Editing a minibinder against a DUF718 domain-containing protein

The target, a DUF718 domain-containing protein from Pseudomonadota (possibly a single domain of it): MEFCNAVRAKVKEGCEEEYLEINKGFENLPGQKMSRLFKTGDRTYCYIGIWESEEAIAAQRDAMIANLDKMRHVLEELSPELGVTDPVSGTVVLDYDG

The starting minibinder, 84 residues long: GPLSPEELVERFERLPGNKYFGEDPVTDRHVEIIEELNPPEVDELEEELQEALEESESPSERAVLRLALRVIRLYRRRQAAAAQ

Co-folded model of the target and the binder:
Amino acid sequence: MEFCNAVRAKVKEGCEEEYLEINKGFENLPGQKMSRLFKTGDRTYCYIGIWESEEAIAAQRDAMIANLDKMRHVLEELSPELGVTDPVSGTVVLDYDG
Amino acid sequence: GPLSPEELVERFERLPGNKYFGEDPVTDRHVEIIEELNPPEVDELEEELQEALEESESPSERAVLRLALRVIRLYRRRQAAAAQ
Repeated sequence: MEFCNAVRAKVKEGCEEEYLEINKGFENLPGQKMSRLFKTGDRTYCYIGIWESEEAIAAQRDAMIANLDKMRHVLEELSPELGVTDPVSGTVVLDYDG
Repeated sequence: GPLSPEELVERFERLPGNKYFGEDPVTDRHVEIIEELNPPEVDELEEELQEALEESESPSERAVLRLALRVIRLYRRRQAAAAQ
């Protein structure tokens, strides 16, 4: 079963160019089938990834946190509860292409 | 009684939640663990967590340590609101 994650974030004022440059340096991780980073509003962005399985994304937790740590300095805190990211994830239950 | 950073991290890792994602949100269960401590114990734990974060090179460990510091911050915010 494929697994999907989405991560919303807000970039600090004046830092969008650096944020995008850092993200251009990231590569798809083992087991990741697709990813996209799209702009959702004023300094807000969303990353999405489709993974071969839940096990595949779980195996990459350290790498994903390491990538977040490289860009943490350009991210604005969303709330005390969330920190700098707003993540959701789950098993793909409908695949409109398959 | 007092709680070490290592004991706190272990307790947080046992909670149900986002073990596959970047930075975990704070939940009521996290705050409840801090509520077991008295104010001096929370102050000491916070200092120890900050030191542990500065020294840590493990991405997963750093994520849990940052979460712990956010939990303490939210705990203090709730304490302040309850005192009004």

The site combined a helical stretch of the target, where Ile57 and Ile65 lay among charged residues such as Arg61, Asp62, Asp69 and Arg72, with strand residues including Phe3, Pro87 and Ser89 and a loop around Glu81. The binder met it with a loop, from Phe21 to Val26, and its fourth helix, from Pro59 to Arg77.

All structures were computer models, and all effects on binding were predicted from them rather than measured. Each trial made one edit to the parent sequence, meaning the best design up to that point.

Trial 1 made the edit V64D in the binder's fourth helix, and here predicted binding rose. Val64 had made no consistent contact with the target, whereas Asp64 formed a salt bridge with target Arg61. That charge pair probably drove the gain, although other contacts shifted too: binder Pro25 reached target Pro87, while binder Arg62 and Arg70 let go of target Asp69 and Gly83, respectively. V64D joined the parent sequence.

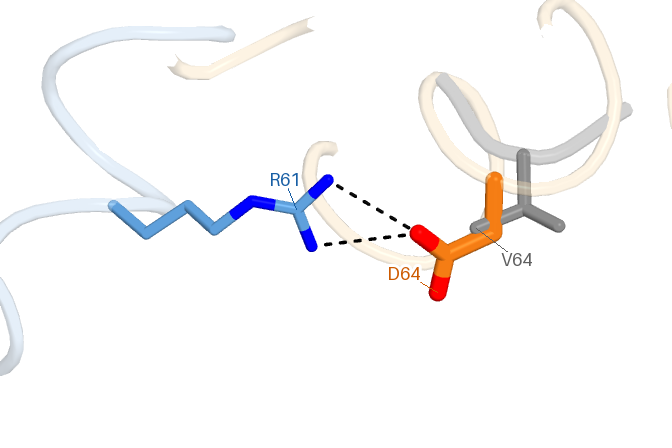
V64D beside target Arg61, with the old side chain in gray, the new one in orange and the target residue in blue. Here and below, any dashes link polar atoms that lie close in one sampled model; the text goes by what most predictions agree on, which may be fewer bonds.

In trial 2, G22P left the binder's modelled hold on the target far looser. Gly22, in the binder's loop, had hydrogen-bonded through its backbone to target Arg61. Proline lay against target Val7 and Met64 instead, and binder Pro25 came away from target Leu82 and Pro87. Glycine allows backbone shapes that proline's ring forbids, so the edit may have distorted the loop.

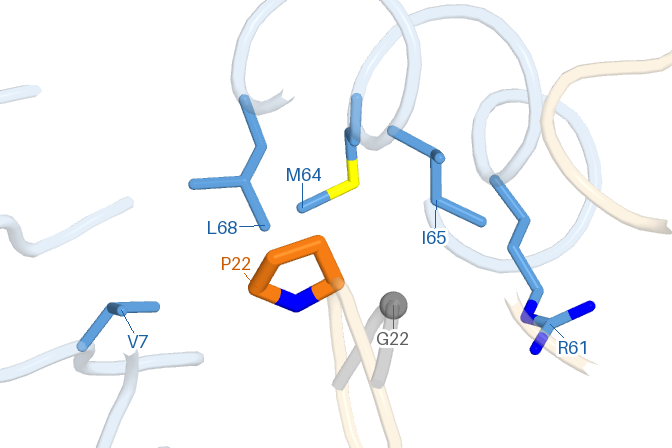
G22P with target Val7, Arg61, Met64, Ile65 and Leu68.

The V26S variant of trial 3 showed much poorer predicted binding. Binder Val26 had rested against target Glu81, and their backbones had shared a hydrogen bond. With serine, the binder could not be placed reliably on the target. Serine has the same backbone groups, which suggests that valine's branched, nonpolar side chain had helped hold the two loops together.

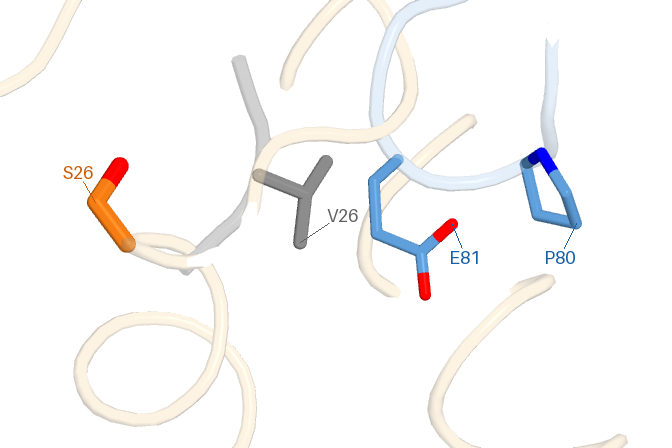
V26S, laid onto the parent's pose, with target Pro80 and Glu81.

What D64S produced in trial 4 was weaker computed binding. The salt bridge from the binder's helix to target Arg61 disappeared, and Ser64 found no lasting partner. Binder Arg70 regained its contact with target Gly83, apparently without making up the loss. A small polar group seemed a poor substitute for a negative charge, and Asp64 stayed.

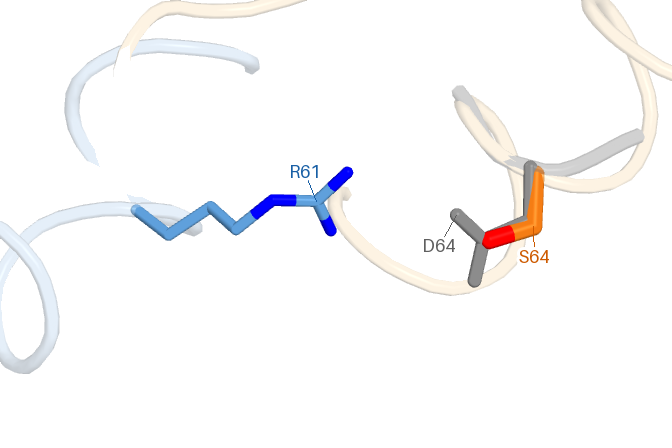
D64S beside target Arg61.

The E23K substitution of trial 5 sharply reduced predicted affinity. Glu23, in the binder's loop, had leaned on target Leu68 and paired with target Arg72, while sitting near the like charge of target Asp69. Lysine might have suited that aspartate, but the variant had no dependable modelled position. Turning the attraction to target Arg72 into repulsion was a likely cause.

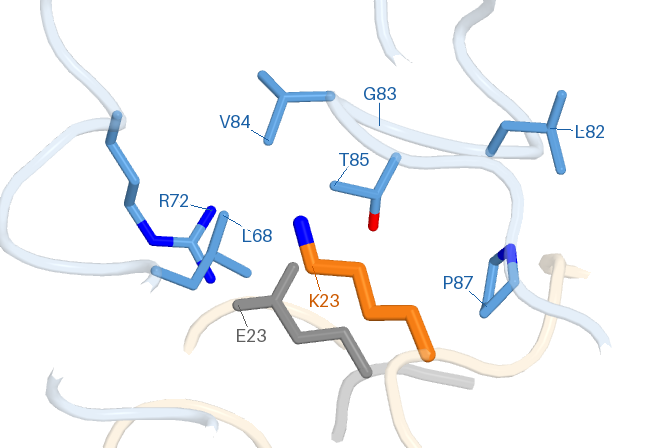
E23K among target residues including Leu68, Arg72, Val84 and Thr85.

Adding V26K to the binder in trial 6 was expected to make binding far weaker. Where binder Val26 had fitted against target Glu81, lysine left the whole docking arrangement uncertain, even though its charge was complementary to that glutamate. Both a small polar residue and a long charged one had now fared badly here, pointing to a preference for valine's compact, nonpolar shape.

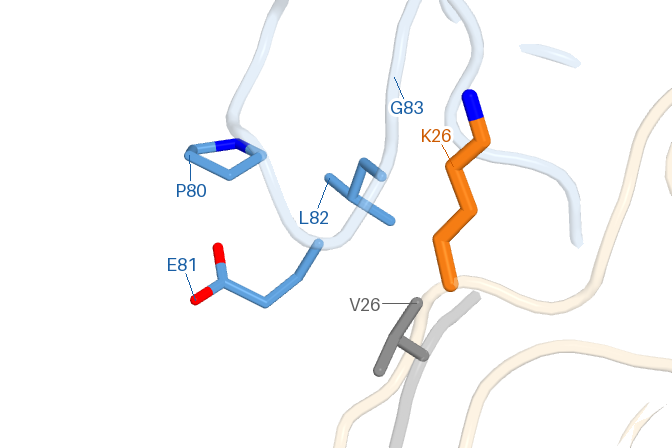
V26K with target Pro80, Glu81, Leu82 and Gly83.

Trial 7 introduced F21W in the binder's loop, which raised predicted binding. Phe21 had lain against target Phe3, Ile57 and Ser89 at the start, but in the current parent it only grazed target Met64 and Ser89. Trp21 settled against target Phe3, Glu54, Ile57 and Ala58 and hydrogen-bonded to Glu54. Tryptophan offers a broad ring with an NH donor, a plausible match for a nonpolar patch edged by an acid. Binder Ser60 also gained a hydrogen bond to the backbone of target Asp62, and binder Arg62 recovered its salt bridge with target Asp69. F21W was carried forward.

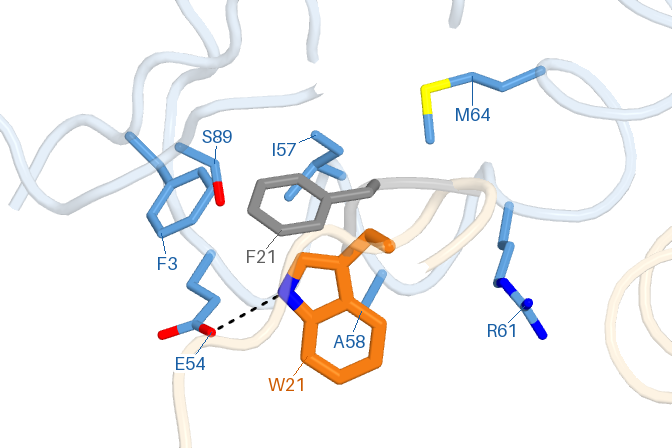
F21W with target Phe3, Glu54, Ile57, Ala58, Arg61, Met64 and Ser89.

In trial 8, K19F loosened the predicted grip relative to the new parent sequence. Lysine and phenylalanine at this binder loop position made the same backbone hydrogen bond to target Ser89, and the ring picked up nothing extra. The contacts did not explain the decline.

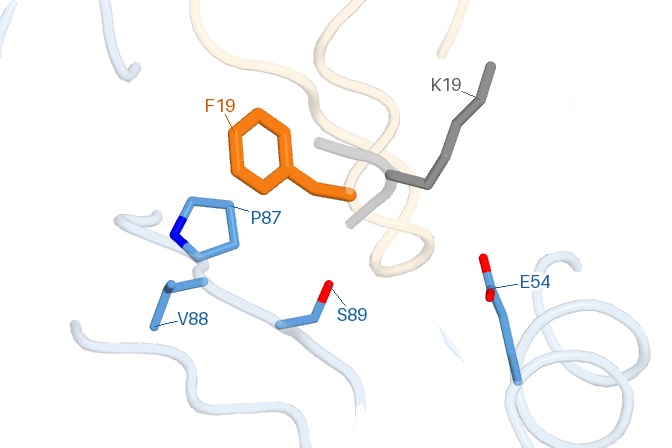
K19F with target Glu54, Pro87, Val88 and Ser89.

The W21T variant of trial 9 showed poorer binding in the model. Threonine gave up tryptophan's whole patch, including the hydrogen bond to target Glu54, and touched target Asn5 instead. Its neighbors rearranged: binder Tyr20 left target Pro87 and Val88 to bond with Glu54, the backbone of binder Lys19 switched from target Ser89 to Arg61, and binder Asn18 took over Ser89. Threonine was probably too small to anchor the loop in its former place.

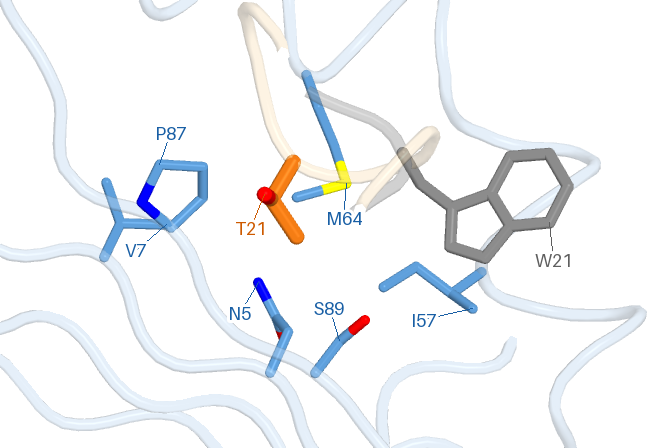
W21T, with the parent binder laid onto the new pose, near target Asn5, Val7, Ile57, Met64, Pro87 and Ser89.

What S58K produced in trial 10 was essentially unaltered predicted binding. Ser58, just ahead of the binder's fourth helix, had only brushed target Asp62, and lysine made fuller contact with it. Binder Ser60 gained contact with target Arg61 but lost its bond to the backbone of target Asp62, and binder Arg62 parted from target Asp69. The gains and losses may have cancelled, and the edit was not kept.

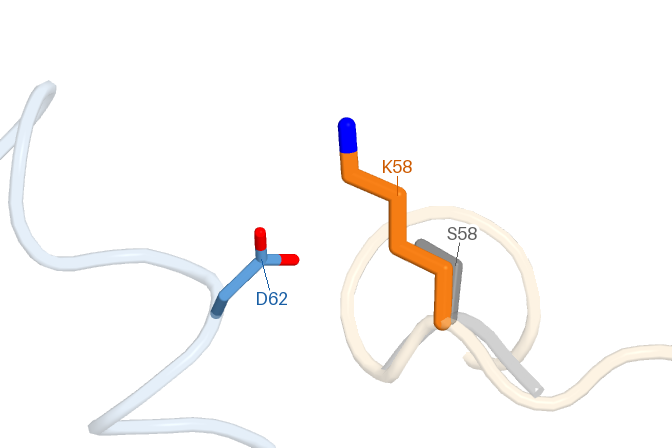
S58K beside target Asp62.

The P2A substitution of trial 11 was about neutral for computed affinity. Neither proline nor alanine at this spot near the binder's N-terminus engaged the target consistently, so there was presumably little to gain or lose. The parent sequence kept Pro2.

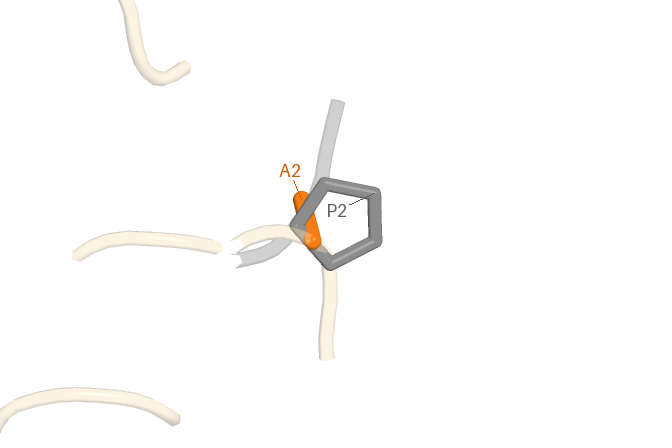
P2A, with no target residue near enough to be drawn.

Adding P25R in trial 12 was predicted to make little difference to binding. Binder Pro25 had sat against target Leu82 and Pro87. Arginine kept the Leu82 contact, formed a salt bridge with target Asp86 and hydrogen-bonded to the backbone of target Pro87. Elsewhere, binder Arg70 met target Gly83, while binder Arg62 lost target Asp69. The new polar contacts may have been offset by that loss or by a more flexible loop, and Pro25 stayed.

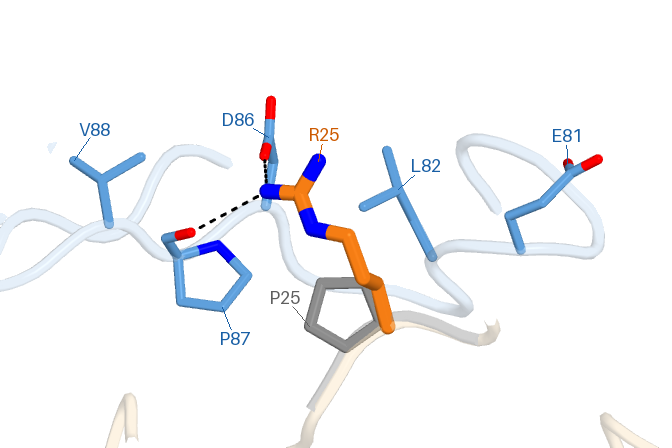
P25R with target Glu81, Leu82, Asp86, Pro87 and Val88.

Trial 13 restored a starting residue with D64V, and here predicted binding fell. Valine only skimmed target Arg61, where aspartate had formed a salt bridge, and binder Ser60 lost its bond to the backbone of target Asp62. Together with the serine variant, this suggested that the negative charge mattered both with and without Trp21 in the binder.

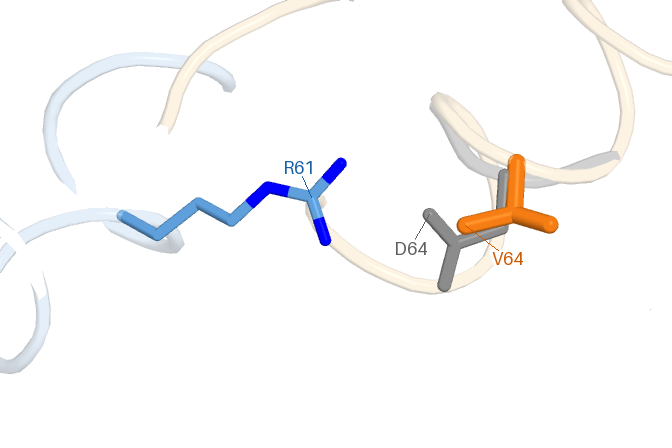
D64V beside target Arg61.

In trial 14, Y20V left the modelled hold about as it was. Tyr20, in the binder's loop, had covered Pro87 and Val88 on the target's strand, while valine reached only Pro87. The large ring and its extra contact seemed to contribute little. The parent sequence was unchanged.

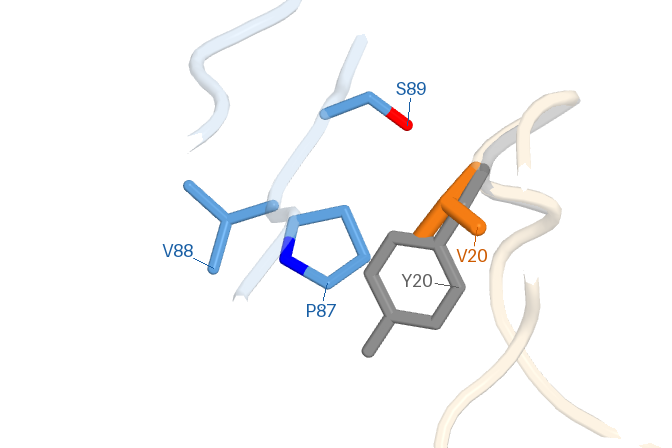
Y20V with target Pro87, Val88 and Ser89.

The R66F variant of trial 15 showed far poorer predicted binding. Arg66, on the binder's fourth helix, had formed a salt bridge with target Asp69 and lain against target Arg72 despite their shared charge. Phenylalanine kept no regular contact, and binder Ser60 lost its bond to the backbone of target Asp62. This charged part of the target probably suited arginine's reach and positive tip much better than a rigid, nonpolar ring.

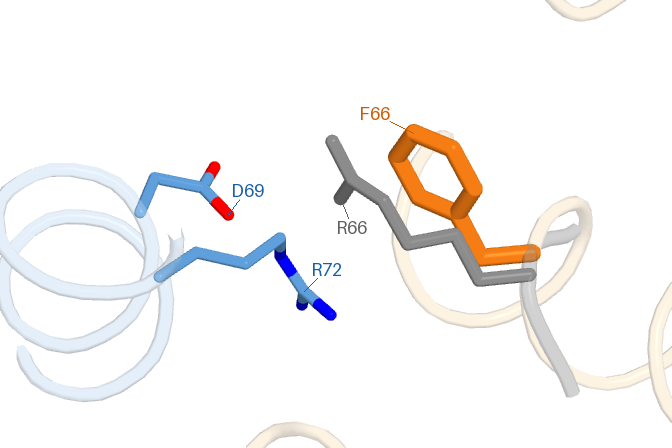
R66F with target Asp69 and Arg72.

What L74V produced in trial 16 was tighter predicted binding. Leu74, farther along the same binder helix, had touched target Glu81, and valine touched both Pro80 and Glu81. The shorter side chain may have let the target's loop nestle more closely against the helix, bringing the nonpolar proline ring within reach. L74V entered the parent sequence.

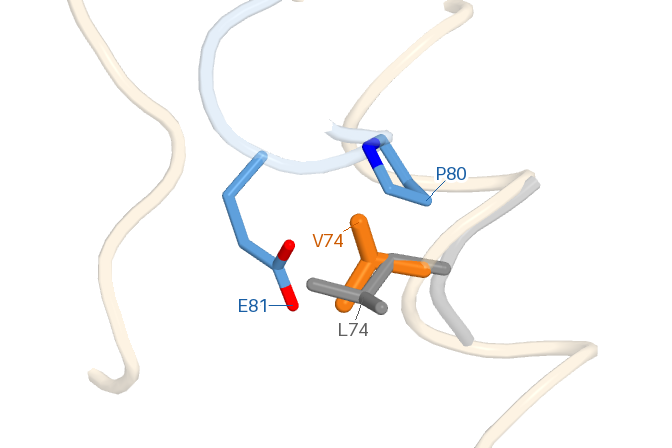
L74V with target Pro80 and Glu81.

The W21H substitution of trial 17 was roughly neutral for predicted affinity. Histidine reproduced tryptophan's contacts with target Phe3, Glu54, Ile57 and Ala58, including the hydrogen bond to Glu54. Both residues have an aromatic ring that can donate a hydrogen bond, whereas phenylalanine lacks the donor and threonine lacks the ring. That combination appeared to matter more than size alone. Trp21 was retained.

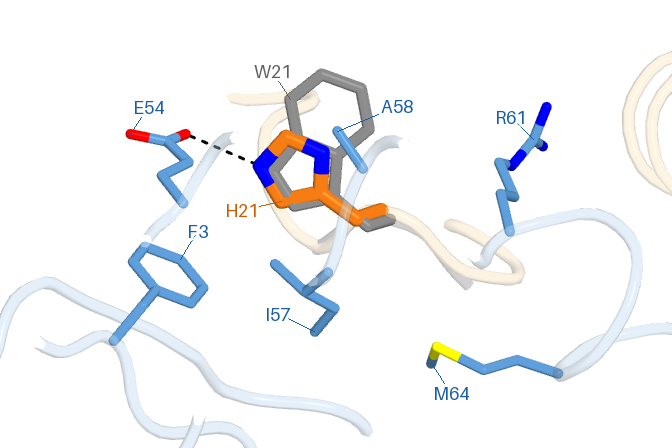
W21H with target Phe3, Glu54, Ile57, Ala58, Arg61 and Met64.

Adding E23G in trial 18 was expected to weaken binding. Glycine lost glutamate's contact with target Leu68 and its salt bridge with target Arg72, and only glanced off target Thr85 and Pro87. Binder Trp21 lost target Glu54, and binder Tyr20 lost target Val88. New contacts, from binder Trp21 and Ser60 to target Arg61 and from binder Gly22 to target Thr85, apparently did not compensate. Read alongside E23K, this suggested that Glu23 helped position the loop, and that removing its charge cost less than reversing it.

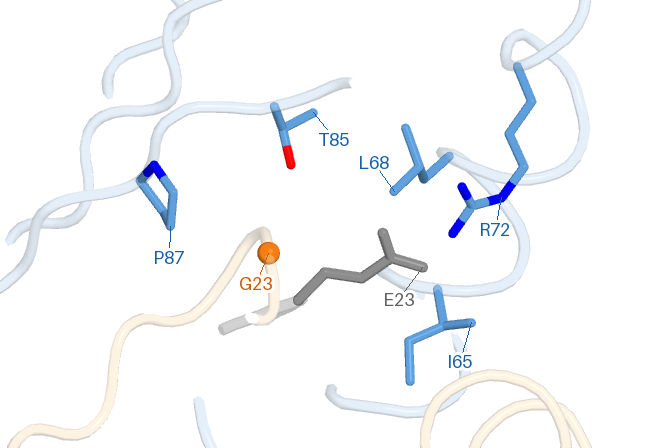
E23G with target Ile65, Leu68, Arg72, Thr85 and Pro87.

The best design overall carried F21W, V64D and L74V. It was predicted to bind far better than the starting design, and its interface was modelled with confidence.

Its sequence: GPLSPEELVERFERLPGNKYWGEDPVTDRHVEIIEELNPPEVDELEEELQEALEESESPSERADLRLALRVIRVYRRRQAAAAQ

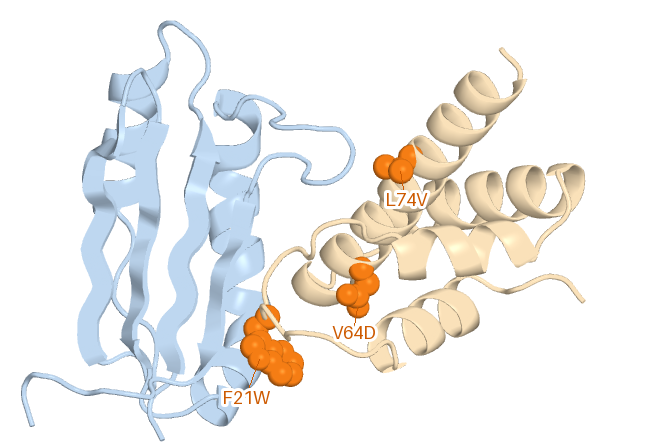
The whole final complex, with the target in pale blue, the binder in pale orange and the side chains that differ from the start as orange spheres.

In the binder's loop, the predictions favored an aromatic hydrogen-bond donor at position 21, either tryptophan or histidine, facing target Phe3, Glu54, Ile57 and Ala58. They also favored glycine at 22, glutamate at 23 to pair with target Arg72, and valine at 26 against target Glu81. Binder positions 20 and 25 were more forgiving, accepting valine and arginine respectively, and the edits at 2 and 58 made little difference.

Along the binder's fourth helix, the predictions favored complementary charges and a compact fit: an acid at 64 for target Arg61, arginine at 66 for target Asp69, and valine over leucine at 74 beside target Pro80 and Glu81. Binder Pro59, Ser60, Ala63, Arg70, Arg73 and Arg77 also lined the interface, but no trial tested them. The binder changes most worth avoiding, by predicted cost, were proline at 22, lysine at 23, serine or lysine at 26 and phenylalanine at 66. Smaller penalties came with phenylalanine at 19, threonine at 21, glycine at 23 and an uncharged serine or valine at 64.